Biochemist: The target is an HMA domain-containing protein from Bacteroidota, possibly one domain of it, and the binder is a 63-residue minibinder. Here are both sequences.
Target: MCSNSINKSLKSIDFVDNVKPNIKTSTFEITFKPSAKVDFDQLKKKVEDAGFTVANFVAAINFNNIQAKTSQPVKVGDKTFYILNARDQNLNGNTEVRIVNKGFVSGKESKKITLATTSPARGVYNVTI
Starting binder: VLFRRYDGKEVLFIKIVVYAPDGDVVLRVDAIAPSDPSKMSRRQRRFVEEFLRLFEEALEEEQ

Structure prediction before any mutation:
Amino acid sequence: MCSNSINKSLKSIDFVDNVKPNIKTSTFEITFKPSAKVDFDQLKKKVEDAGFTVANFVAAINFNNIQAKTSQPVKVGDKTFYILNARDQNLNGNTEVRIVNKGFVSGKESKKITLATTSPARGVYNVTI
Amino acid sequence: VLFRRYDGKEVLFIKIVVYAPDGDVVLRVDAIAPSDPSKMSRRQRRFVEEFLRLFEEALEEEQ
């Protein structure tokens, strides 16, 4: 039995530089490569391939003075976000967003969420703030 | 803690935290699997066994 198959699976992700388990907190601590772009779908797939289900997926996004309106797309880098609970507000700086696309929340919770786009292309995410 | 209650059931619970090269947290992911071996797939069982083995290795290094 390969003793480090978990680390190999996570390290096989192209943006991943290092993987360190922290047993006390039940956490895998991952560092991504300099200048690499983080791929949310690739990470989700590796978690699913390991036999786990994603229950909560939160990303820190740096918004550059964006006037957010509910269900209007916002582009940041190579990603597009539909902020489902935005009110007419300004977003500037690091903001945590929760991804609520199908597969990023439980199936039970997913049924309760009205998505702005229901079959988003890769790199397009429904989020809540 | 590896085991937590989720929706009234005990589950295996892990966190994945992704850091930028400068140390800032970029992603936080919570992932779950059944805690009952009879409900695990063969893949889930192998993953859980590997995780528990990493835990044992970490304890040995602290001794």
Where do they meet?

Structural biologist: The binder's strand 2 pairs with the target strand around Ser26 to Phe32, and its strand 3 pairs with the target strand from Thr53 to Ala60. Its helix 1 covers target Ile6, Ile23, Phe28 and Ala50. The surface is mostly oily, with charged spots at target Glu29, Glu96 and Lys108. All structures and binding effects discussed here are computed predictions; nothing has been measured in a laboratory.

Biochemist: I wonder if you could help me understand the effect of Val1Ala, Ile14Lys and Glu62Asp together on how well the binder recognises the target.

Structural biologist: Predicted recognition suffers badly, so the template stays. In the template, Ile14 on strand 2 sits against target Phe28 and Phe52. The model settles on no reliable pose for the variant, so there are no new contacts to read. A plausible culprit is the charged lysine facing two aromatic rings, though the mutations aren't separated.

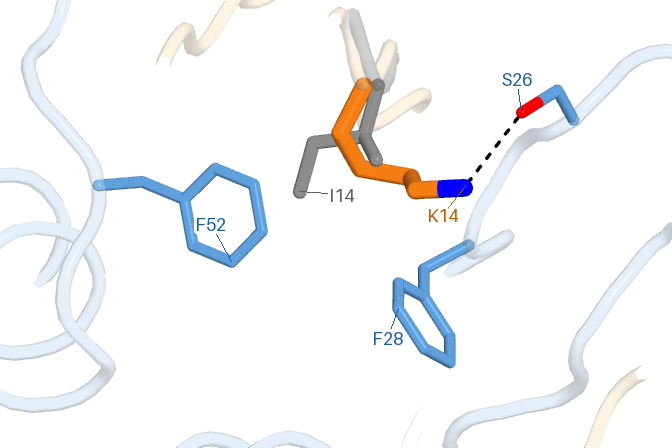
Ile14Lys near target Ser26, Phe28 and Phe52, with the old side chain gray, the new one orange and the target's residues blue. Throughout, dashed lines are the polar contacts of just the one model drawn; a bond that most other predictions lack is treated as absent in the text.

Biochemist: Judge the Lys15Phe, Phe47Ile, Leu54Asp variant: does binding to the target drop?

Structural biologist: No, it is predicted to hold steady, and the template stays. Residue 15, on strand 2, keeps its backbone pairing with target Ser26 and Phe28, whichever side chain it carries. On the helix, Ile47 still touches target Ala50 and adds Ser5, while Asp54 hydrogen-bonds to target Asn4. Against that, binder Val1 and Leu2 lose their backbone hydrogen bonds to Ser26. Gains and losses may simply offset.

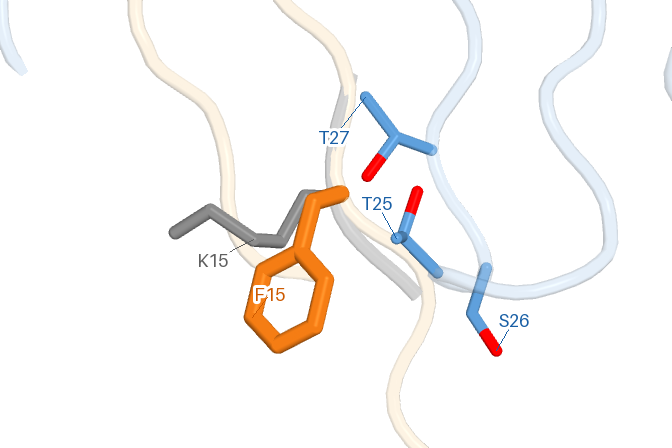
Lys15Phe beside target Thr25, Ser26 and Thr27.

Biochemist: I need a binder at least as good as the template. Does the Lys15His, Arg28Glu, Phe47Arg variant clear that bar?

Structural biologist: Yes, it is predicted to match it, without replacing it. Arg28 on strand 3 forms a salt bridge with target Glu96; Glu28 puts like charges near each other instead, yet keeps the backbone pairing with target Val58. Arg47 gains a hydrogen bond to the backbone of target Asp49, which may help offset the lost salt bridge. His15 keeps the pairing and the Thr27 contact that Lys15 had.

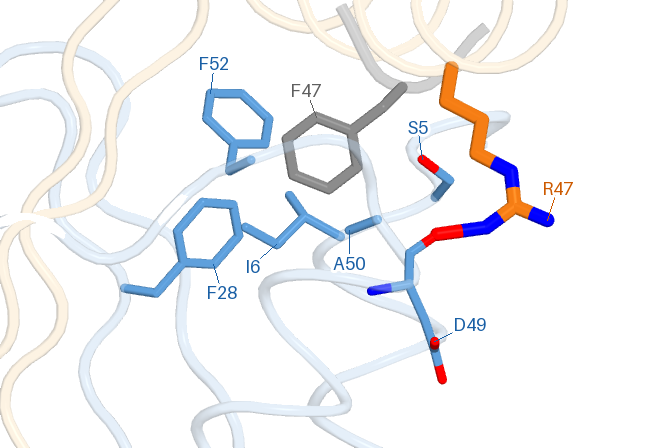
Phe47Arg with target Ser5, Ile6, Phe28, Asp49, Ala50 and Phe52.

Biochemist: Say whether Ala20Asn, Val26Leu and Ala31Ser raise binding.

Structural biologist: They don't; predicted binding is flat, and the template stays. At the start of strand 3, Leu26 keeps Val26's contact with target Phe32 and its backbone pairing with Ala60, and also reaches Val38. In the loop, Asn20 has only a slight contact with Phe32, where Ala20 sat closer. Ser31 still touches Phe52. One oily side chain replacing another at 26 seems easily absorbed.

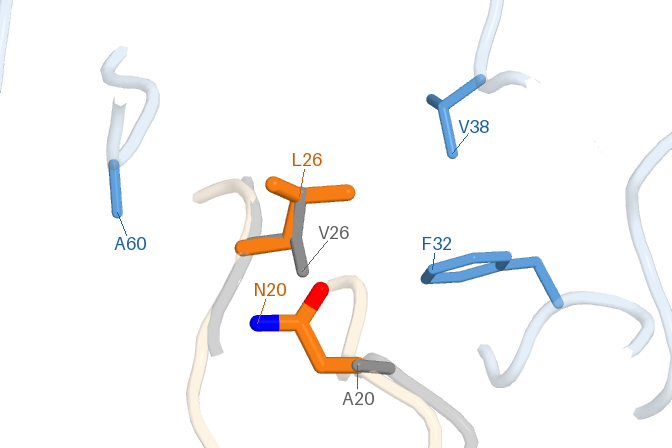
Val26Leu and Ala20Asn around target Phe32, Val38 and Ala60.

Biochemist: Help me understand the effect of Val26Pro, Leu27Phe and Arg43Met on recognition.

Structural biologist: Predicted recognition suffers, so none is carried forward. Pro26 loses the backbone pairing with target Ala60 and the contact with Phe32. Next door, Phe27 keeps Val38, Phe40 and Ala59 but gives up Phe57. On the helix, Met43 has no steady target contact. The likeliest problem is the proline, which lacks the backbone hydrogen that strand pairing normally uses.

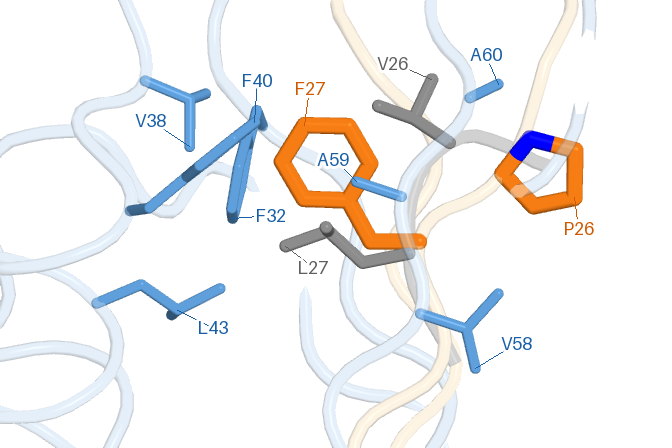
Leu27Phe and Val26Pro with target Phe32, Val38, Phe40, Leu43, Val58, Ala59 and Ala60.

Biochemist: Judge Lys15Arg, Val26Leu and Leu27Ala, still on the starting design: does binding drop?

Structural biologist: No, the prediction is essentially unchanged, and the template stays. Leu27 lies against target Val38, Phe40, Phe57 and Ala59, while Ala27 grazes only Phe57, Val58 and Ala59. Leu26 again reaches Val38, which may make up part of the difference. Arg15 retains both the backbone pairing and the Thr27 contact.

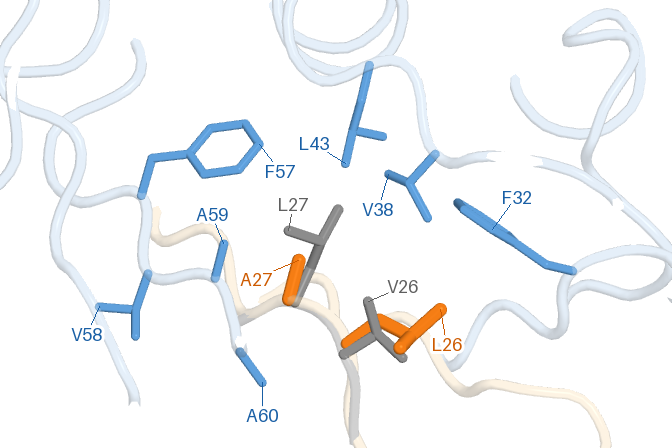
Val26Leu and Leu27Ala with target Phe32, Val38, Leu43, Phe57, Val58, Ala59 and Ala60.

Biochemist: Does the Tyr19Lys, Asp30Asn, Arg53His variant at least equal the template?

Structural biologist: Yes, it is predicted to equal it, but not to displace it. On strand 2, Lys19 trades Tyr19's contact with target Glu29 for a salt bridge to the same residue. On strand 3, Asn30 loses the side-chain hydrogen bond to target Asn56 but keeps the backbone pairing there. His53, on the helix, drops Arg53's hydrogen bond to Ser3. The new charge pair may offset those losses.

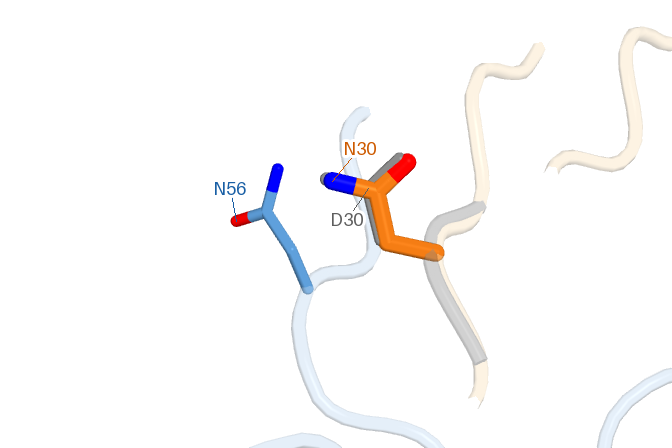
Asp30Asn beside target Asn56.

Biochemist: Say whether Asp7Glu, Val18Leu and Leu54Met raise binding.

Structural biologist: They do, by prediction, and all three enter the template. In the loop after strand 1, Glu7 hydrogen-bonds to target Ser106 and lies against Lys108, which Asp7 only brushed. On strand 2, Leu18 keeps Val18's contacts with Ile30 and Phe32 and adds Thr31 and Val38. On the helix, Met54 now rests on Pro21 and Ile23. Longer side chains reaching more of the target is a reasonable inference, but the credit is shared.

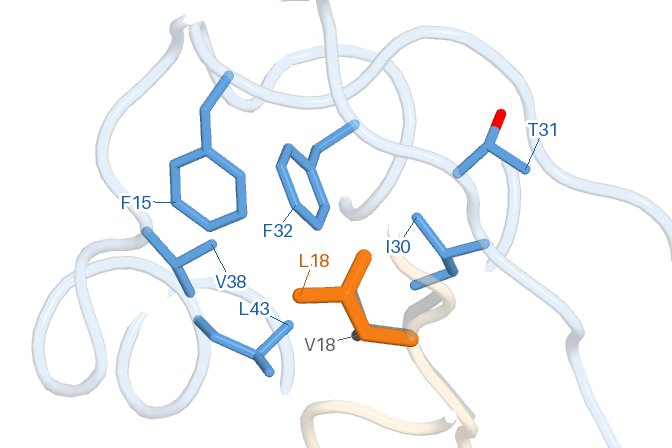
Val18Leu with target Phe15, Ile30, Thr31, Phe32, Val38 and Leu43.

Biochemist: Into that new template go Lys15Asn, Leu27Pro and Arg28His. What happens to recognition?

Structural biologist: It is predicted to suffer badly, and the template stays. Pro27 actually touches plenty of oily target surface, including Phe32, Phe40 and Phe57, so lost contact there isn't the explanation. His28 loses the salt bridge to Glu96, but Glu28 lost it too without a predicted penalty. Asn15 keeps its pairing. Proline's poor fit within a strand is the better guess.

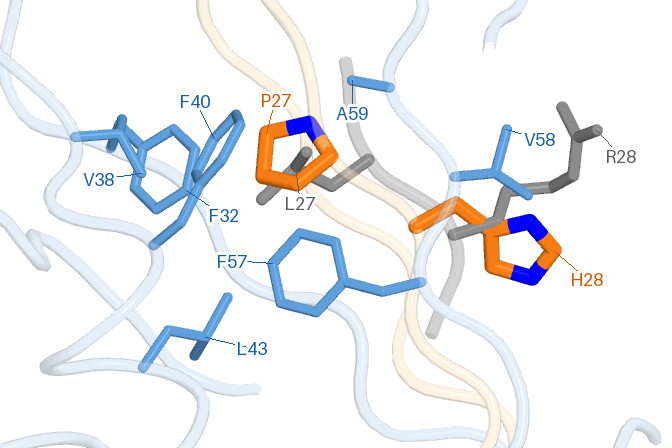
Leu27Pro and Arg28His with target Phe32, Val38, Phe40, Leu43, Phe57, Val58 and Ala59.

Biochemist: Judge Ile16Phe, Leu27Ala and Ala31Ile: does binding drop?

Structural biologist: No, it is predicted to climb, and all three are carried forward. On strand 2, Phe16 keeps target Ile30 and gains Phe28, though it leaves Leu10. On strand 3, Ile31 keeps Phe52 and adds Val47, while Ala27 retains only Phe57. The larger oily side chains at 16 and 31 plausibly outweigh the trimming at 27, but no variant isolates them.

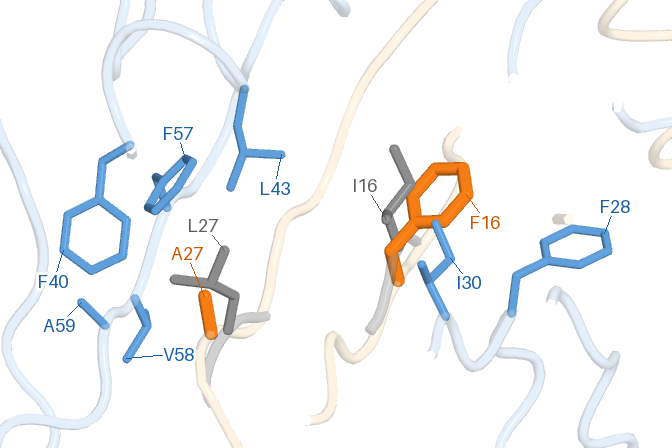
Leu27Ala and Ile16Phe with target Phe28, Ile30, Phe40, Leu43, Phe57, Val58 and Ala59.

Biochemist: Does the template still hold its level with Glu7Asp, Phe16Ile and Ile31Ala?

Structural biologist: No, the variant is predicted to fall short, so the template is unchanged. Asp7 loses the hydrogen bond to target Ser106 and most of the contact with Lys108. Ile16 keeps Ile30 but loses Phe28, and Ala31 keeps Phe52 but loses Val47. Each shorter side chain gives up some target surface, which fits the decline without ranking the causes.

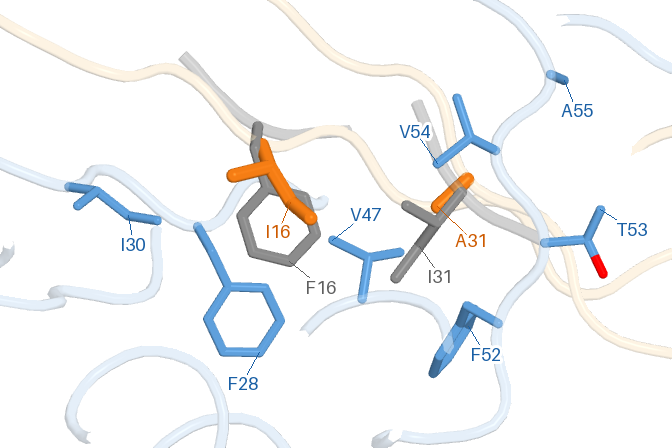
Ile31Ala and Phe16Ile with target Phe28, Ile30, Val47, Phe52, Thr53, Val54 and Ala55.

Biochemist: Say whether Glu7Leu, Phe16Val and Asp30Val raise binding.

Structural biologist: They don't; they are predicted to lower it sharply, and the template stays. Leu7 cannot replace Glu7's hydrogen bond to Ser106 or its charge beside Lys108. Val16 loses Phe28. Val30 keeps its backbone pairing but not the side-chain hydrogen bond to Asn56. Asn30 lost that bond without a predicted penalty, so the loss of charge at 7 and bulk at 16 looks more telling.

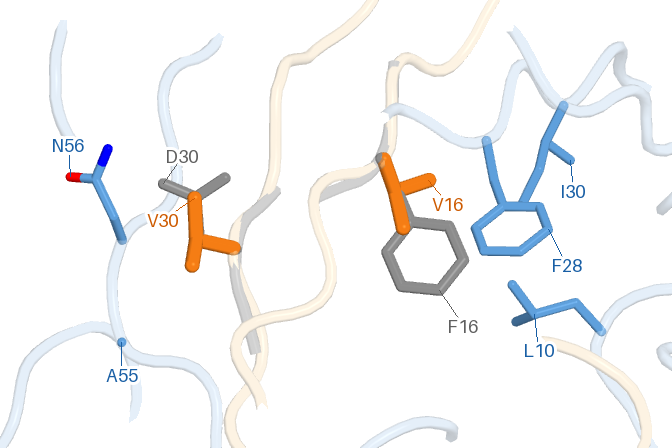
Asp30Val and Phe16Val with target Leu10, Phe28, Ile30, Ala55 and Asn56.

Biochemist: What do Ile31Met, Phe55Lys and Ala58Leu do to recognition?

Structural biologist: They are predicted to weaken it, and none is kept. On the helix, Phe55 spans target Pro21, Ile23, Ser26, Thr27 and Phe28; Lys55 keeps only Ile23. Leu58 swaps Pro21 for Lys24, and Met31 holds on to Val47 and Phe52. Replacing an aromatic side chain with a charged one in an oily area is the likeliest harm.

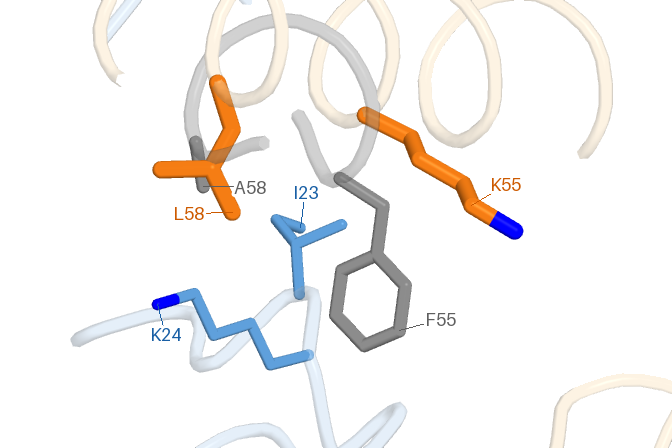
Phe55Lys and Ala58Leu near target Ile23 and Lys24, with the old binder laid onto the new pose.

Biochemist: Judge the Tyr6Met, Ile14Trp, Val29Tyr variant: does binding drop?

Structural biologist: Yes, it is predicted to drop, and the template stays. On strand 1, Met6 loses target Ser106 and most of Ala55. Trp14 keeps Phe28 but trades Phe52 for Ser26. Tyr29, on strand 3, gains Val47 and Val54, yet neighbouring Asp30 loses its pairing with Asn56. Added size may be disturbing the fit, though the contacts don't settle it.

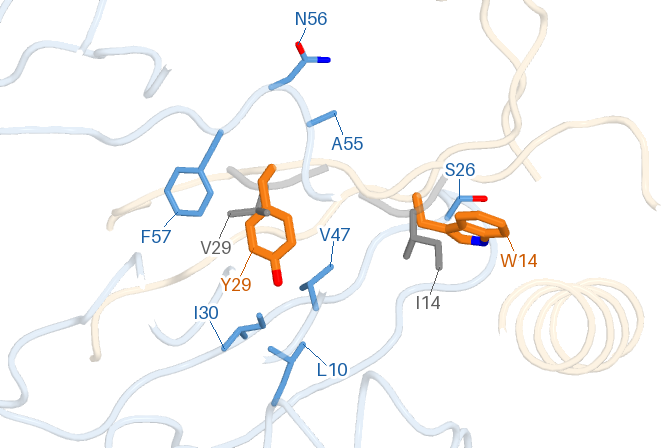
Val29Tyr and Ile14Trp with target Leu10, Ser26, Ile30, Val47, Ala55, Asn56 and Phe57.

Biochemist: Do Val26Met, Gln44Trp and Glu50His keep the binder level with the template?

Structural biologist: No, this variant is predicted to fall far short and is dropped. Met26 keeps all of Val26's contacts, so it explains little. At the start of the helix, Gln44 hydrogen-bonds to the backbone of target Gly51; Trp44 cannot keep that bond and sits on Ala50 and Phe52. His50 loses Ile6. The lost polar contact at 44 is one candidate.

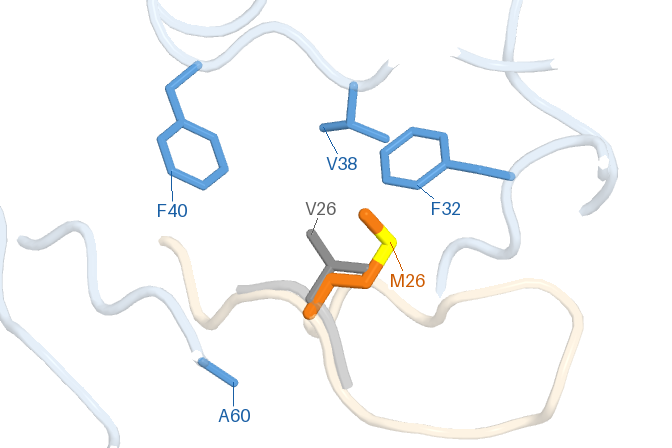
Val26Met with target Phe32, Val38, Phe40 and Ala60.

Biochemist: Say whether Lys15Arg, Tyr19Lys and Phe51Met raise binding.

Structural biologist: They don't; they are predicted to lower it, so the template stays. Arg15 changes nothing visible, and Lys19 gains its salt bridge to target Glu29. On the helix, Met51 keeps Phe28 and even adds Ile6. The contacts at the mutated positions don't explain the decline, although binder Ala27 loses Phe57 nearby.

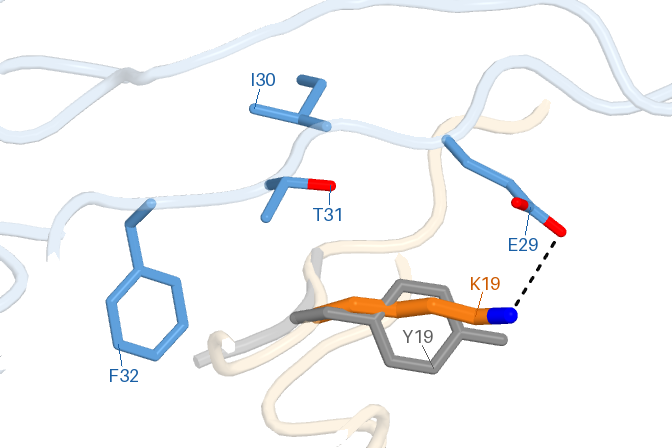
Tyr19Lys with target Glu29, Ile30, Thr31 and Phe32.

Biochemist: Lys19 returns with Phe13Tyr and Ala20Arg. How does recognition respond?

Structural biologist: It is predicted to improve, and all three join the template. Lys19 again pairs its charge with target Glu29 and keeps the backbone pairing with Ile30 and Phe32. Tyr13, on strand 2, stays against Ala55, and Arg20 only skims Thr31, as Ala20 did. The salt bridge is the one visible gain, but Lys19 came with flat and weaker results before, so it can't claim the credit alone.

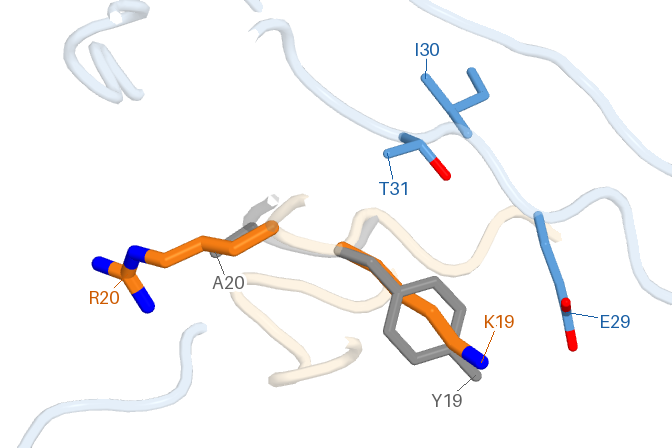
Tyr19Lys and Ala20Arg with target Glu29, Ile30 and Thr31.

Biochemist: Judge Glu7Met, Leu18Arg and Gln44Leu against this template: does binding drop?

Structural biologist: Yes, a large drop is predicted, and the template stays. Leu18 sits among target Ile30, Phe32 and Leu43, Glu7 serves Ser106 and Lys108, and Gln44 serves Gly51. The model finds no dependable pose for the variant, so its contacts can't be read. A charged arginine in that oily pocket is a likely problem, alongside the two lost polar side chains.

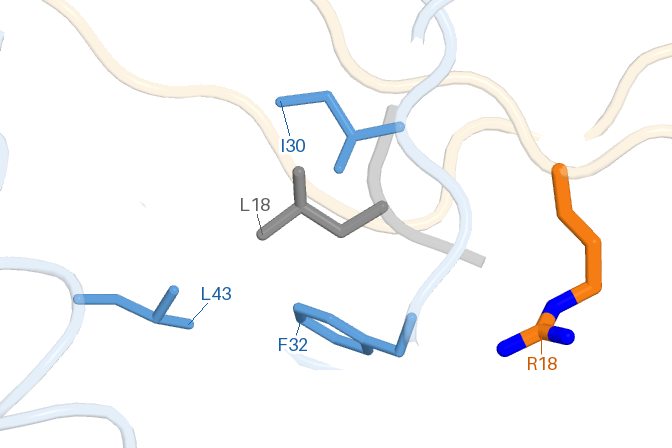
Leu18Arg with target Ile30, Phe32 and Leu43, the variant laid onto the earlier design's pose.

Biochemist: So which design stands as the overall best?

Structural biologist: The one carrying Asp7Glu, Phe13Tyr, Ile16Phe, Val18Leu, Tyr19Lys, Ala20Arg, Leu27Ala, Ala31Ile and Leu54Met. It is predicted to bind far better than the start, with a confidently modelled interface.
Final binder: VLFRRYEGKEVLYIKFVLKRPDGDVVARVDIIAPSDPSKMSRRQRRFVEEFLRMFEEALEEEQ

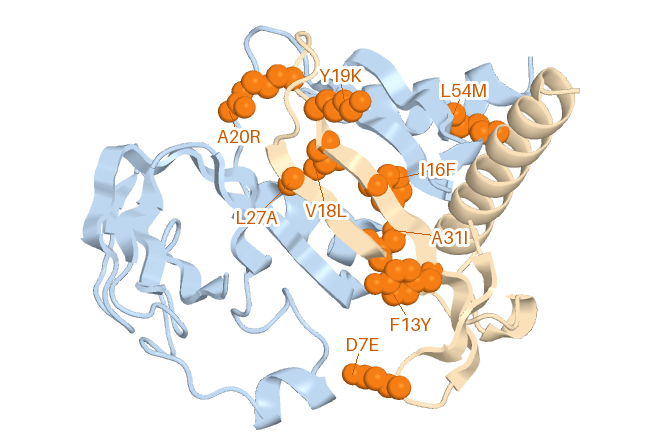
The whole final complex, with the target pale blue, the binder pale orange and the side chains that differ from the start as orange spheres.

Biochemist: What does this target want from a binder?

Structural biologist: The predictions favor two well-paired strands with oily side chains facing the target. On strand 2, they favor an uncharged, medium-sized side chain at 14, phenylalanine at 16 and leucine at 18; on strand 3, isoleucine at 31. On the helix, Phe55 looks worth keeping. Polar groups matter at particular spots: glutamate at 7 for target Ser106 and Lys108, and probably glutamine at 44 for Gly51. Lysine at 19 suits Glu29, but its results are mixed.

Some positions are forgiving. Residue 15 pairs through its backbone and tolerates several side chains, 26 accepts valine or leucine, and 27 accepts alanine. Position 47 took isoleucine or arginine without a predicted loss. What to avoid is proline at 26 or 27, and charge at 14, 18 or 55. Because mutations came in threes, these are well-supported suspicions, not isolated effects.